User: What is the target, and where does the binder sit? Here are the sequences.

Target: MSLEHSLQQFLTTFQQLGANNLSPLSTLYTEDVVFSDPLGTHLGLDQVTRYFENMYQEVSYLQFEFKAAWLAPPHHVTQPWIMTFQHQRLPQKSINVEGVSLLHFNNTGLVSQHQDFFDLGAMLYEQLPVLGKLIRFIKKKAAA

Starting binder: SEEEEEEARDIAREMASDIRELRAAENPDSPMNLAMKGTLLAAFEILIAVLAEDNLDLAEEVREIKDSV

Structure prediction before any mutation:
């Protein structure tokens, strides 16, 4: 299976994941996959599955726009994306997060390494307005 | 000032409210949930430290709010 075909199958299946449909993860990853992102590192399909279960429970809407990828055959892909989602606590607000995935595909088309890079502040911290209020309060005390 | 003190209390109460909402969420152990709660708890400590420089009574009041969550 060509790297291009493996990537296309991965992206198509990944786009279909949701809180009520995470069983396809076993068709994407090796049993011993290493998955990491700004929130942590997860070893093995069981840990990755639990991580995705926890993540998808916090969102009410999630969609990826996949940009043009850079392929380094036979194994490596750099896949940029934009993720748009809504927190269940803030259903009126769509959040856009840019990111990139570094993927290693094995010889059978399964991903054995997946590393995500994205702006964690845009995803989580900027969605807590009180943090802005605290920063402004601190600035006022420092100026005094 | 009374305005500054009330602003600090309002910030503390809002942080406590956000922590309570995150703890009451359907999946309070999710990575996003844990990260947001950890950040809010750290923010409490920053506010307490800033207040303790010139208003120990208010710093203690804010710590009591933090400890209530």

Expert: The target is a nuclear transport factor 2 family protein from Zooshikella. Its site includes a hydrophobic stretch from Leu124 to Phe137, nearby lysines, and a patch around Asn54, Met55 and Glu58. The 69-residue minibinder covers it with two helices and their connecting loop. All structures and outcomes here come from prediction, not experiment.

User: What do the binder swaps E21D and I46V do?

Expert: Predicted binding is about the same, so the starting design remains the baseline. The shorter Asp21 loses the salt bridge to target Arg89, while position 46 only grazes target Ile138 either way. That bridge seems dispensable.

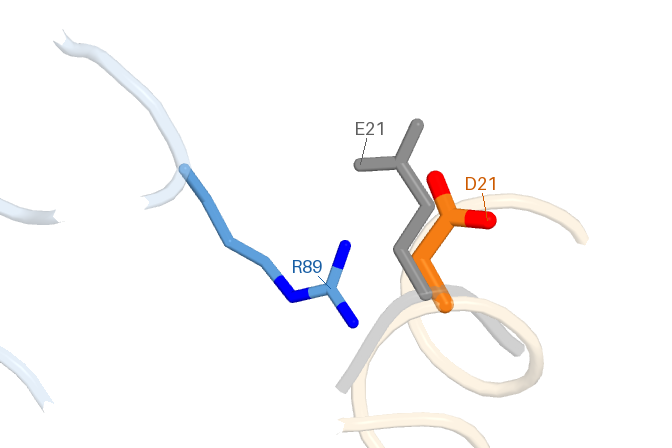
E21D beside target Arg89, with the old side chain gray, the new one orange and target residues blue. Dashes in these pictures mark polar contacts in a single prediction; the text counts only contacts that most of the models share.

User: And S30G?

Expert: Predicted binding is much stronger, and this becomes the baseline. Loop residue Ser30 rests against target Asn54 and Glu58, which glycine hardly reaches. However, the backbones of binder Met32 and Asn33 now hydrogen-bond to Glu58. Removing the side chain probably lets the start of helix 2 settle against that carboxylate.

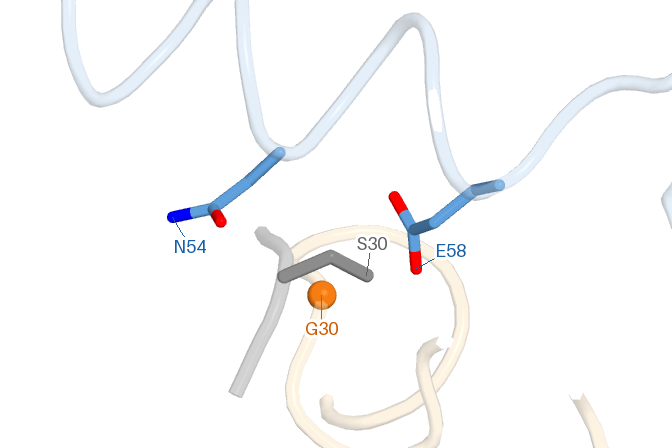
S30G with target Asn54 and Glu58.

User: What about A43E with L47E?

Expert: Predicted affinity is far lower. In helix 2, Leu47 loses its packing against target Leu134 and Phe137, neither glutamate finds a steady partner, and the binder sits differently. Charges probably suit this oily surface poorly.

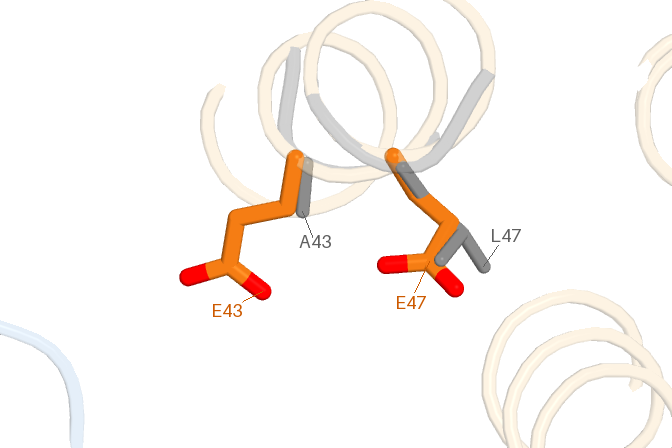
A43E and L47E, with the old binder overlaid on the new pose.

User: How does L40Y with A43I fare?

Expert: This mutant has much weaker predicted binding. Tyr40 keeps target Leu128 and adds Val130, and Ile43 presses on target Leu131 and Leu134, but binder Thr39 shifts from Leu131 to Leu128. The added bulk may crowd helix 2.

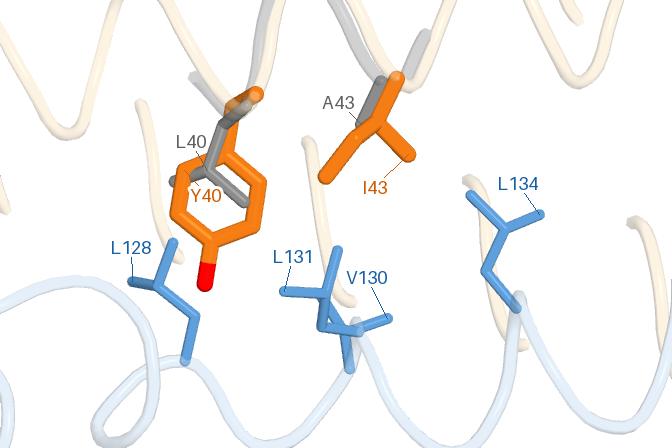
L40Y and A43I with target Leu128, Val130, Leu131 and Leu134.

User: What happens with M15L and L22I?

Expert: Predicted affinity is higher, and both swaps join the baseline. In helix 1, Leu15 keeps methionine's contact with target Val130, while Ile22 lies against target Arg89, which leucine only brushed. Binder Met32 also gains target Val59 and Phe85. The helices may seat better, though neither swap can take sole credit.

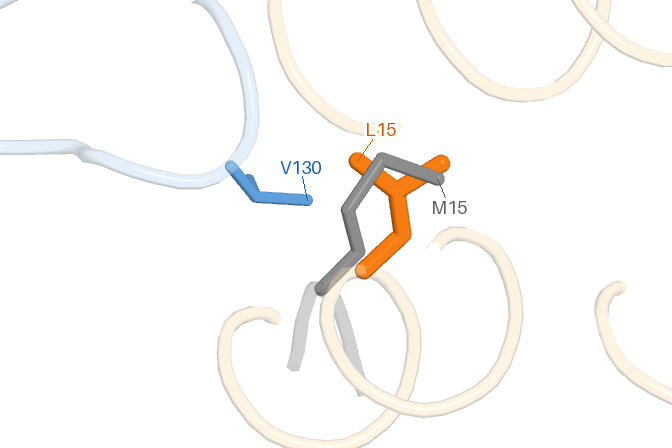
M15L with target Val130.

User: And A8W with N33H?

Expert: Predicted binding is essentially unchanged, so neither is kept. Trp8 extends from target Phe137 to Ile138 and Lys141. His33 adds target His87 but loses asparagine's side-chain hydrogen bond to Glu58, and binder Glu7 loses its salt bridge to target Lys140. Gains and losses may cancel.

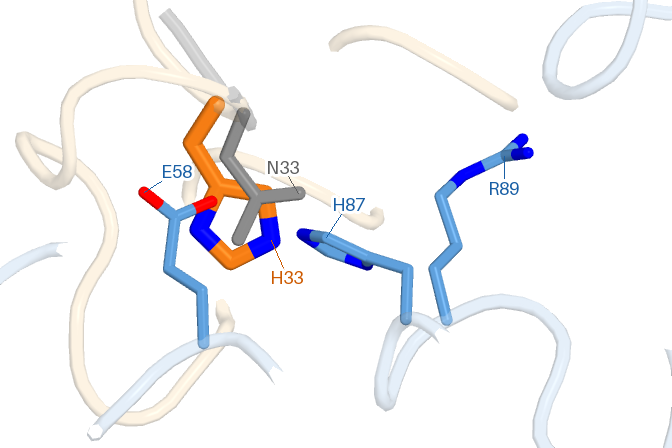
N33H with target Glu58, His87 and Arg89.

User: What do S17E and G30D do?

Expert: They give weaker predicted binding. Position 17 has no steady target contact either way. Asp30 skims target Tyr51 and Asn54, while binder Pro31 loses Asn54 and Met55. As with serine, a side chain here may obstruct the fit, and this one brings negative charge near target Glu58.

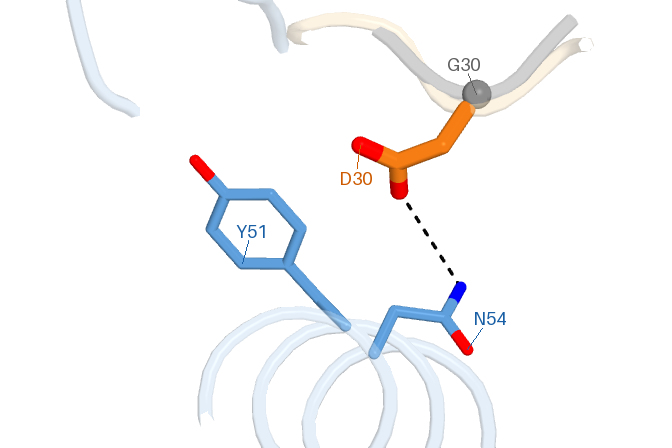
G30D with target Tyr51 and Asn54, the old binder overlaid on the new pose.

User: What about N27P?

Expert: Predicted affinity holds level, and the baseline stays. Proline gives up this loop position's hydrogen bonds to target Asn54 and Gln57, but nestles against both and Glu58. New backbone hydrogen bonds to target Gln88 and Arg89 may also compensate.

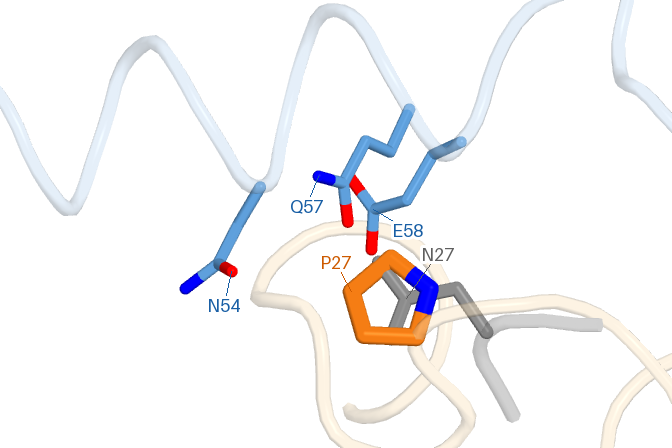
N27P with target Asn54, Gln57 and Glu58.

User: How about I22Y with P31M?

Expert: Predicted binding is far weaker. Tyr22 leaves target Arg89 for His87, Leu90 and a hydrogen bond to Gln127. Met31 touches target Leu39 instead of proline's partners Tyr51, Asn54 and Met55, and binder Met32 loses Met55 and Glu58. Either larger residue could unseat helix 2.

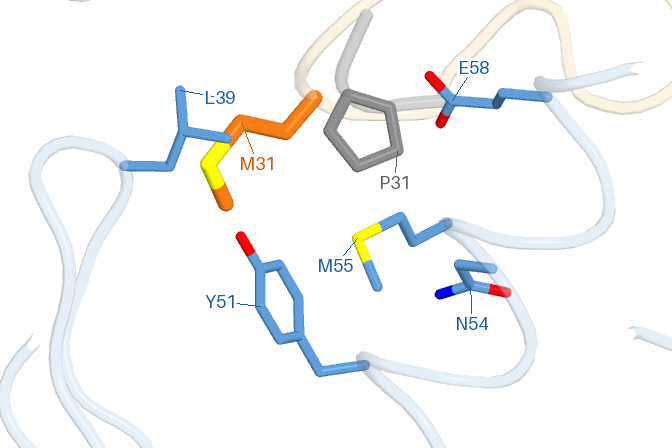
P31M with target Leu39, Tyr51, Asn54, Met55 and Glu58.

User: And E7W with I22H?

Expert: The pair has much lower predicted affinity. Trp7 lies against target Arg136, Phe137 and Lys140 but cannot form glutamate's salt bridge, and His22 loses target Arg89. Since the Glu7 bridge also disappears in a mutant with unchanged predicted binding, a poorly fitting ring at 22 is a plausible cause.

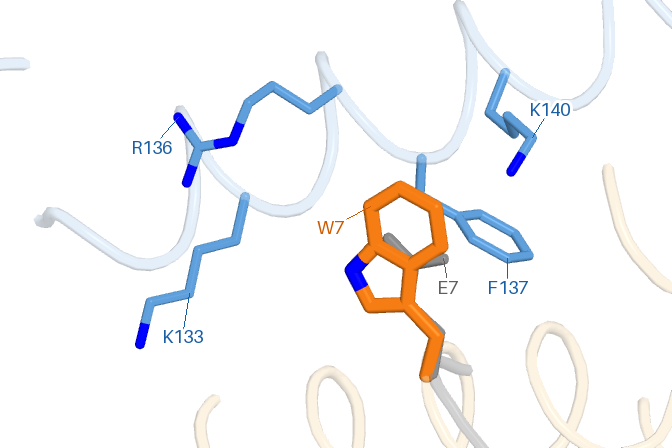
E7W with target Lys133, Arg136, Phe137 and Lys140.

User: What does L40V do?

Expert: Predicted binding is weaker. Valine still meets target Leu128, and binder Asn27 loses its packing on target Gln57, so the contacts explain little. Valine is shorter and less comfortable in helices than leucine, which may matter.

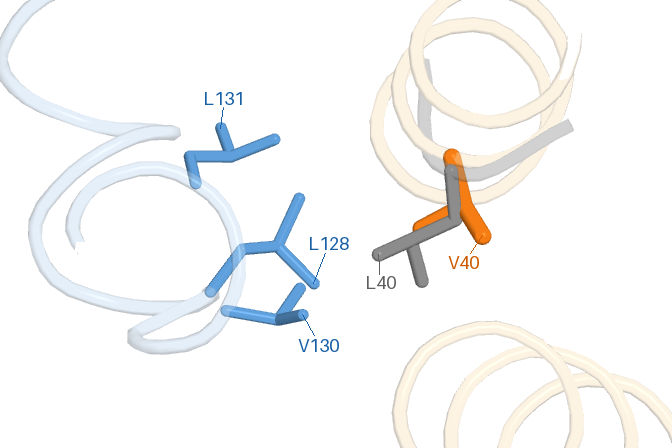
L40V with target Leu128, Val130 and Leu131.

User: What about P31S with A35L?

Expert: There is no real change in predicted affinity, so neither is adopted. Ser31 trades proline's packing for a backbone hydrogen bond to target Glu58, and binder Met32 loses several partners. Leu35 reaches target Leu120 and Leu124 where alanine makes little contact, perhaps offsetting those losses.

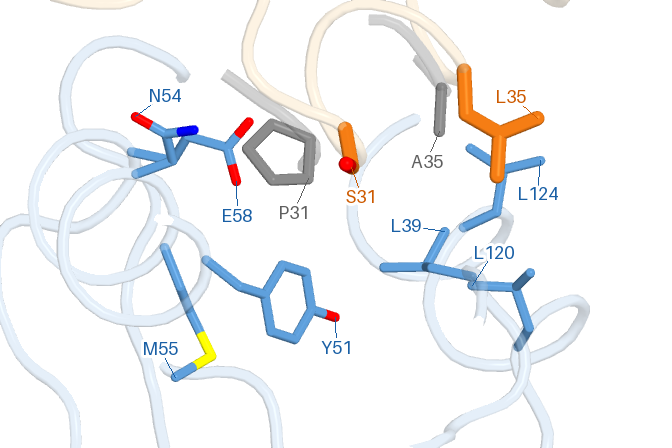
P31S and A35L with target Leu39, Tyr51, Asn54, Met55, Glu58, Leu120 and Leu124.

User: And E21W with V50A?

Expert: Much weaker binding is predicted. Trp21 replaces the salt bridge with packing on target His87, Arg89 and Leu90, while Ala50 largely loses valine's hold on target Ile138 and Lys141. Bulk at 21 or a gap at 50 could be responsible.

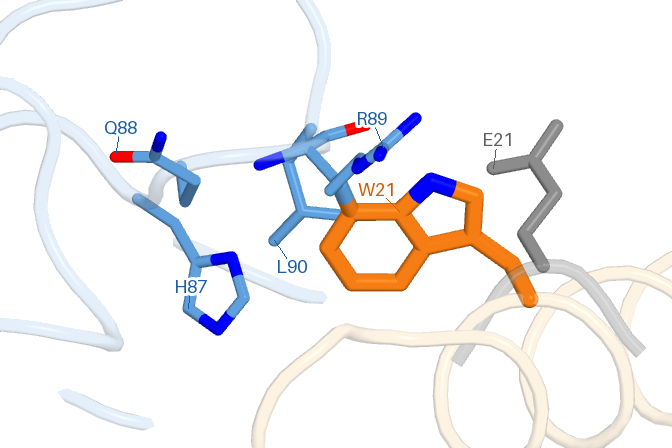
E21W with target His87, Gln88, Arg89 and Leu90.

User: How do A25S and L34K fare?

Expert: Predicted binding is stronger, and both enter the baseline. Loop residue Ser25 rests on target Arg89 as alanine does, and position 34 has no steady target contact before or after. Binder Asn27 gains a hydrogen bond to target Gln88, hinting at a better placed loop, but the cause is uncertain.

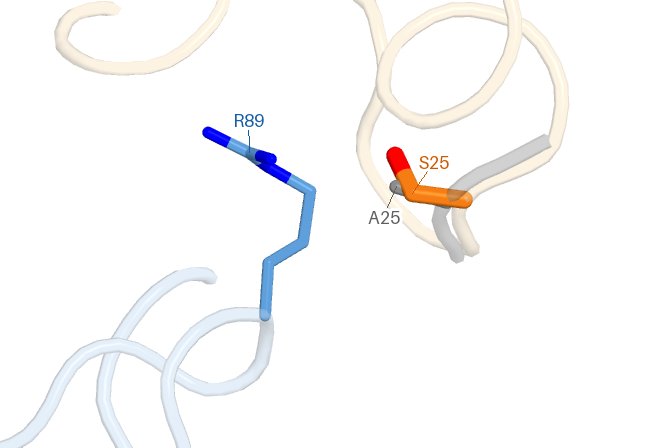
A25S with target Arg89.

User: What about E26N with N27Q?

Expert: Predicted affinity is lower. Asn26 has no steady partner, and Gln27 loses asparagine's hydrogen bonds to target Gln57 and Gln88. Binder Ile22 and Ser25 also leave target Arg89. Unlike proline, glutamine offers little packing in exchange, which may loosen the loop.

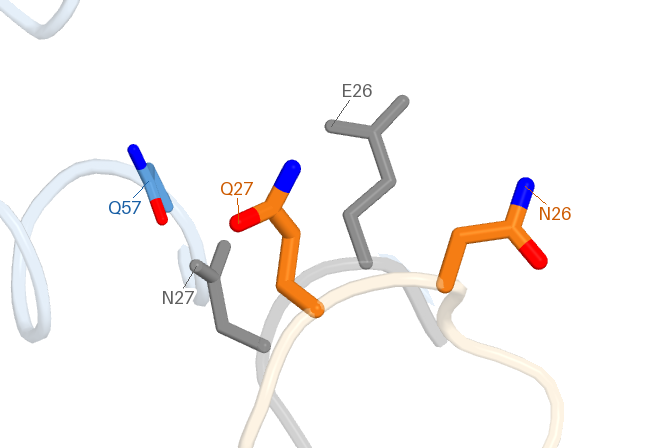
E26N and N27Q with target Gln57, the old binder overlaid on the new pose.

User: And P31L with M32L?

Expert: Here predicted binding is far weaker. Leu31 keeps target Tyr51 and makes backbone hydrogen bonds, but no longer packs against Asn54 and Met55. Leu32 misses target Phe85 and Met123, and binder Asn33 loses its side-chain hydrogen bond to target Glu58. Branched leucines may fit worse than compact proline and flexible methionine.

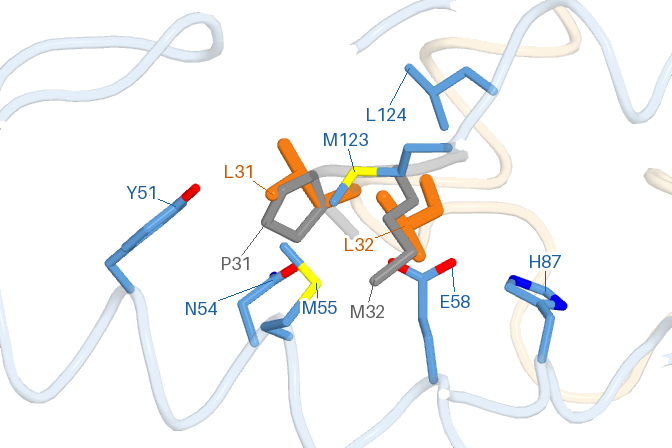
P31L and M32L with target Tyr51, Asn54, Met55, Glu58, His87, Met123 and Leu124.

User: Which design comes out best?

Expert: The one carrying M15L, L22I, A25S, S30G and L34K, with much stronger predicted binding than the start: SEEEEEEARDIARELASDIREIRASENPDGPMNKAMKGTLLAAFEILIAVLAEDNLDLAEEVREIKDSV

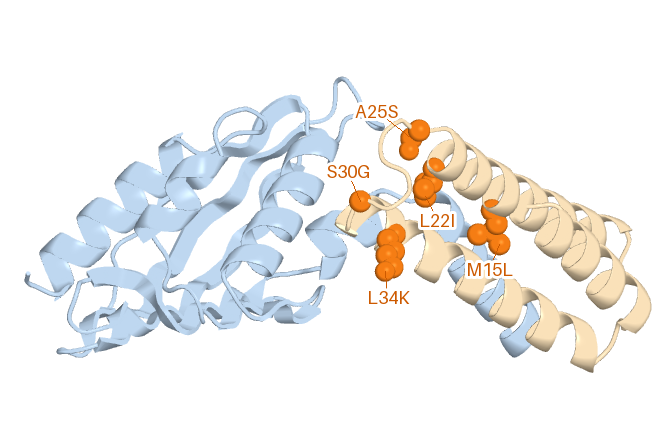
The final complex, with the target pale blue, the binder pale orange and changed side chains as orange spheres.

User: What does this target want from a binder?

Expert: The predictions favor glycine at binder position 30, with the backbone at 32 and 33 hydrogen-bonding to target Glu58. Alongside, compact Pro31 covers target Tyr51 and Met55, and flexible Met32 reaches Phe85 and Met123. Binder Ile22 and Ser25 suit target Arg89, while Asn27 links to Gln57 and Gln88.

Binder Ile11, Leu15, Met36, Leu40, Leu47 and Val50 supply hydrophobic packing along the target's Leu124 to Ile138 stretch, with acidic residues at 4, 7, 14 and 54 meeting its lysines.

The predictions disfavor valine at 40. They also caution against charges at 43 and 47, rings at 22, and bulk at 21, 31, 40 and 43, though these appear only in paired swaps.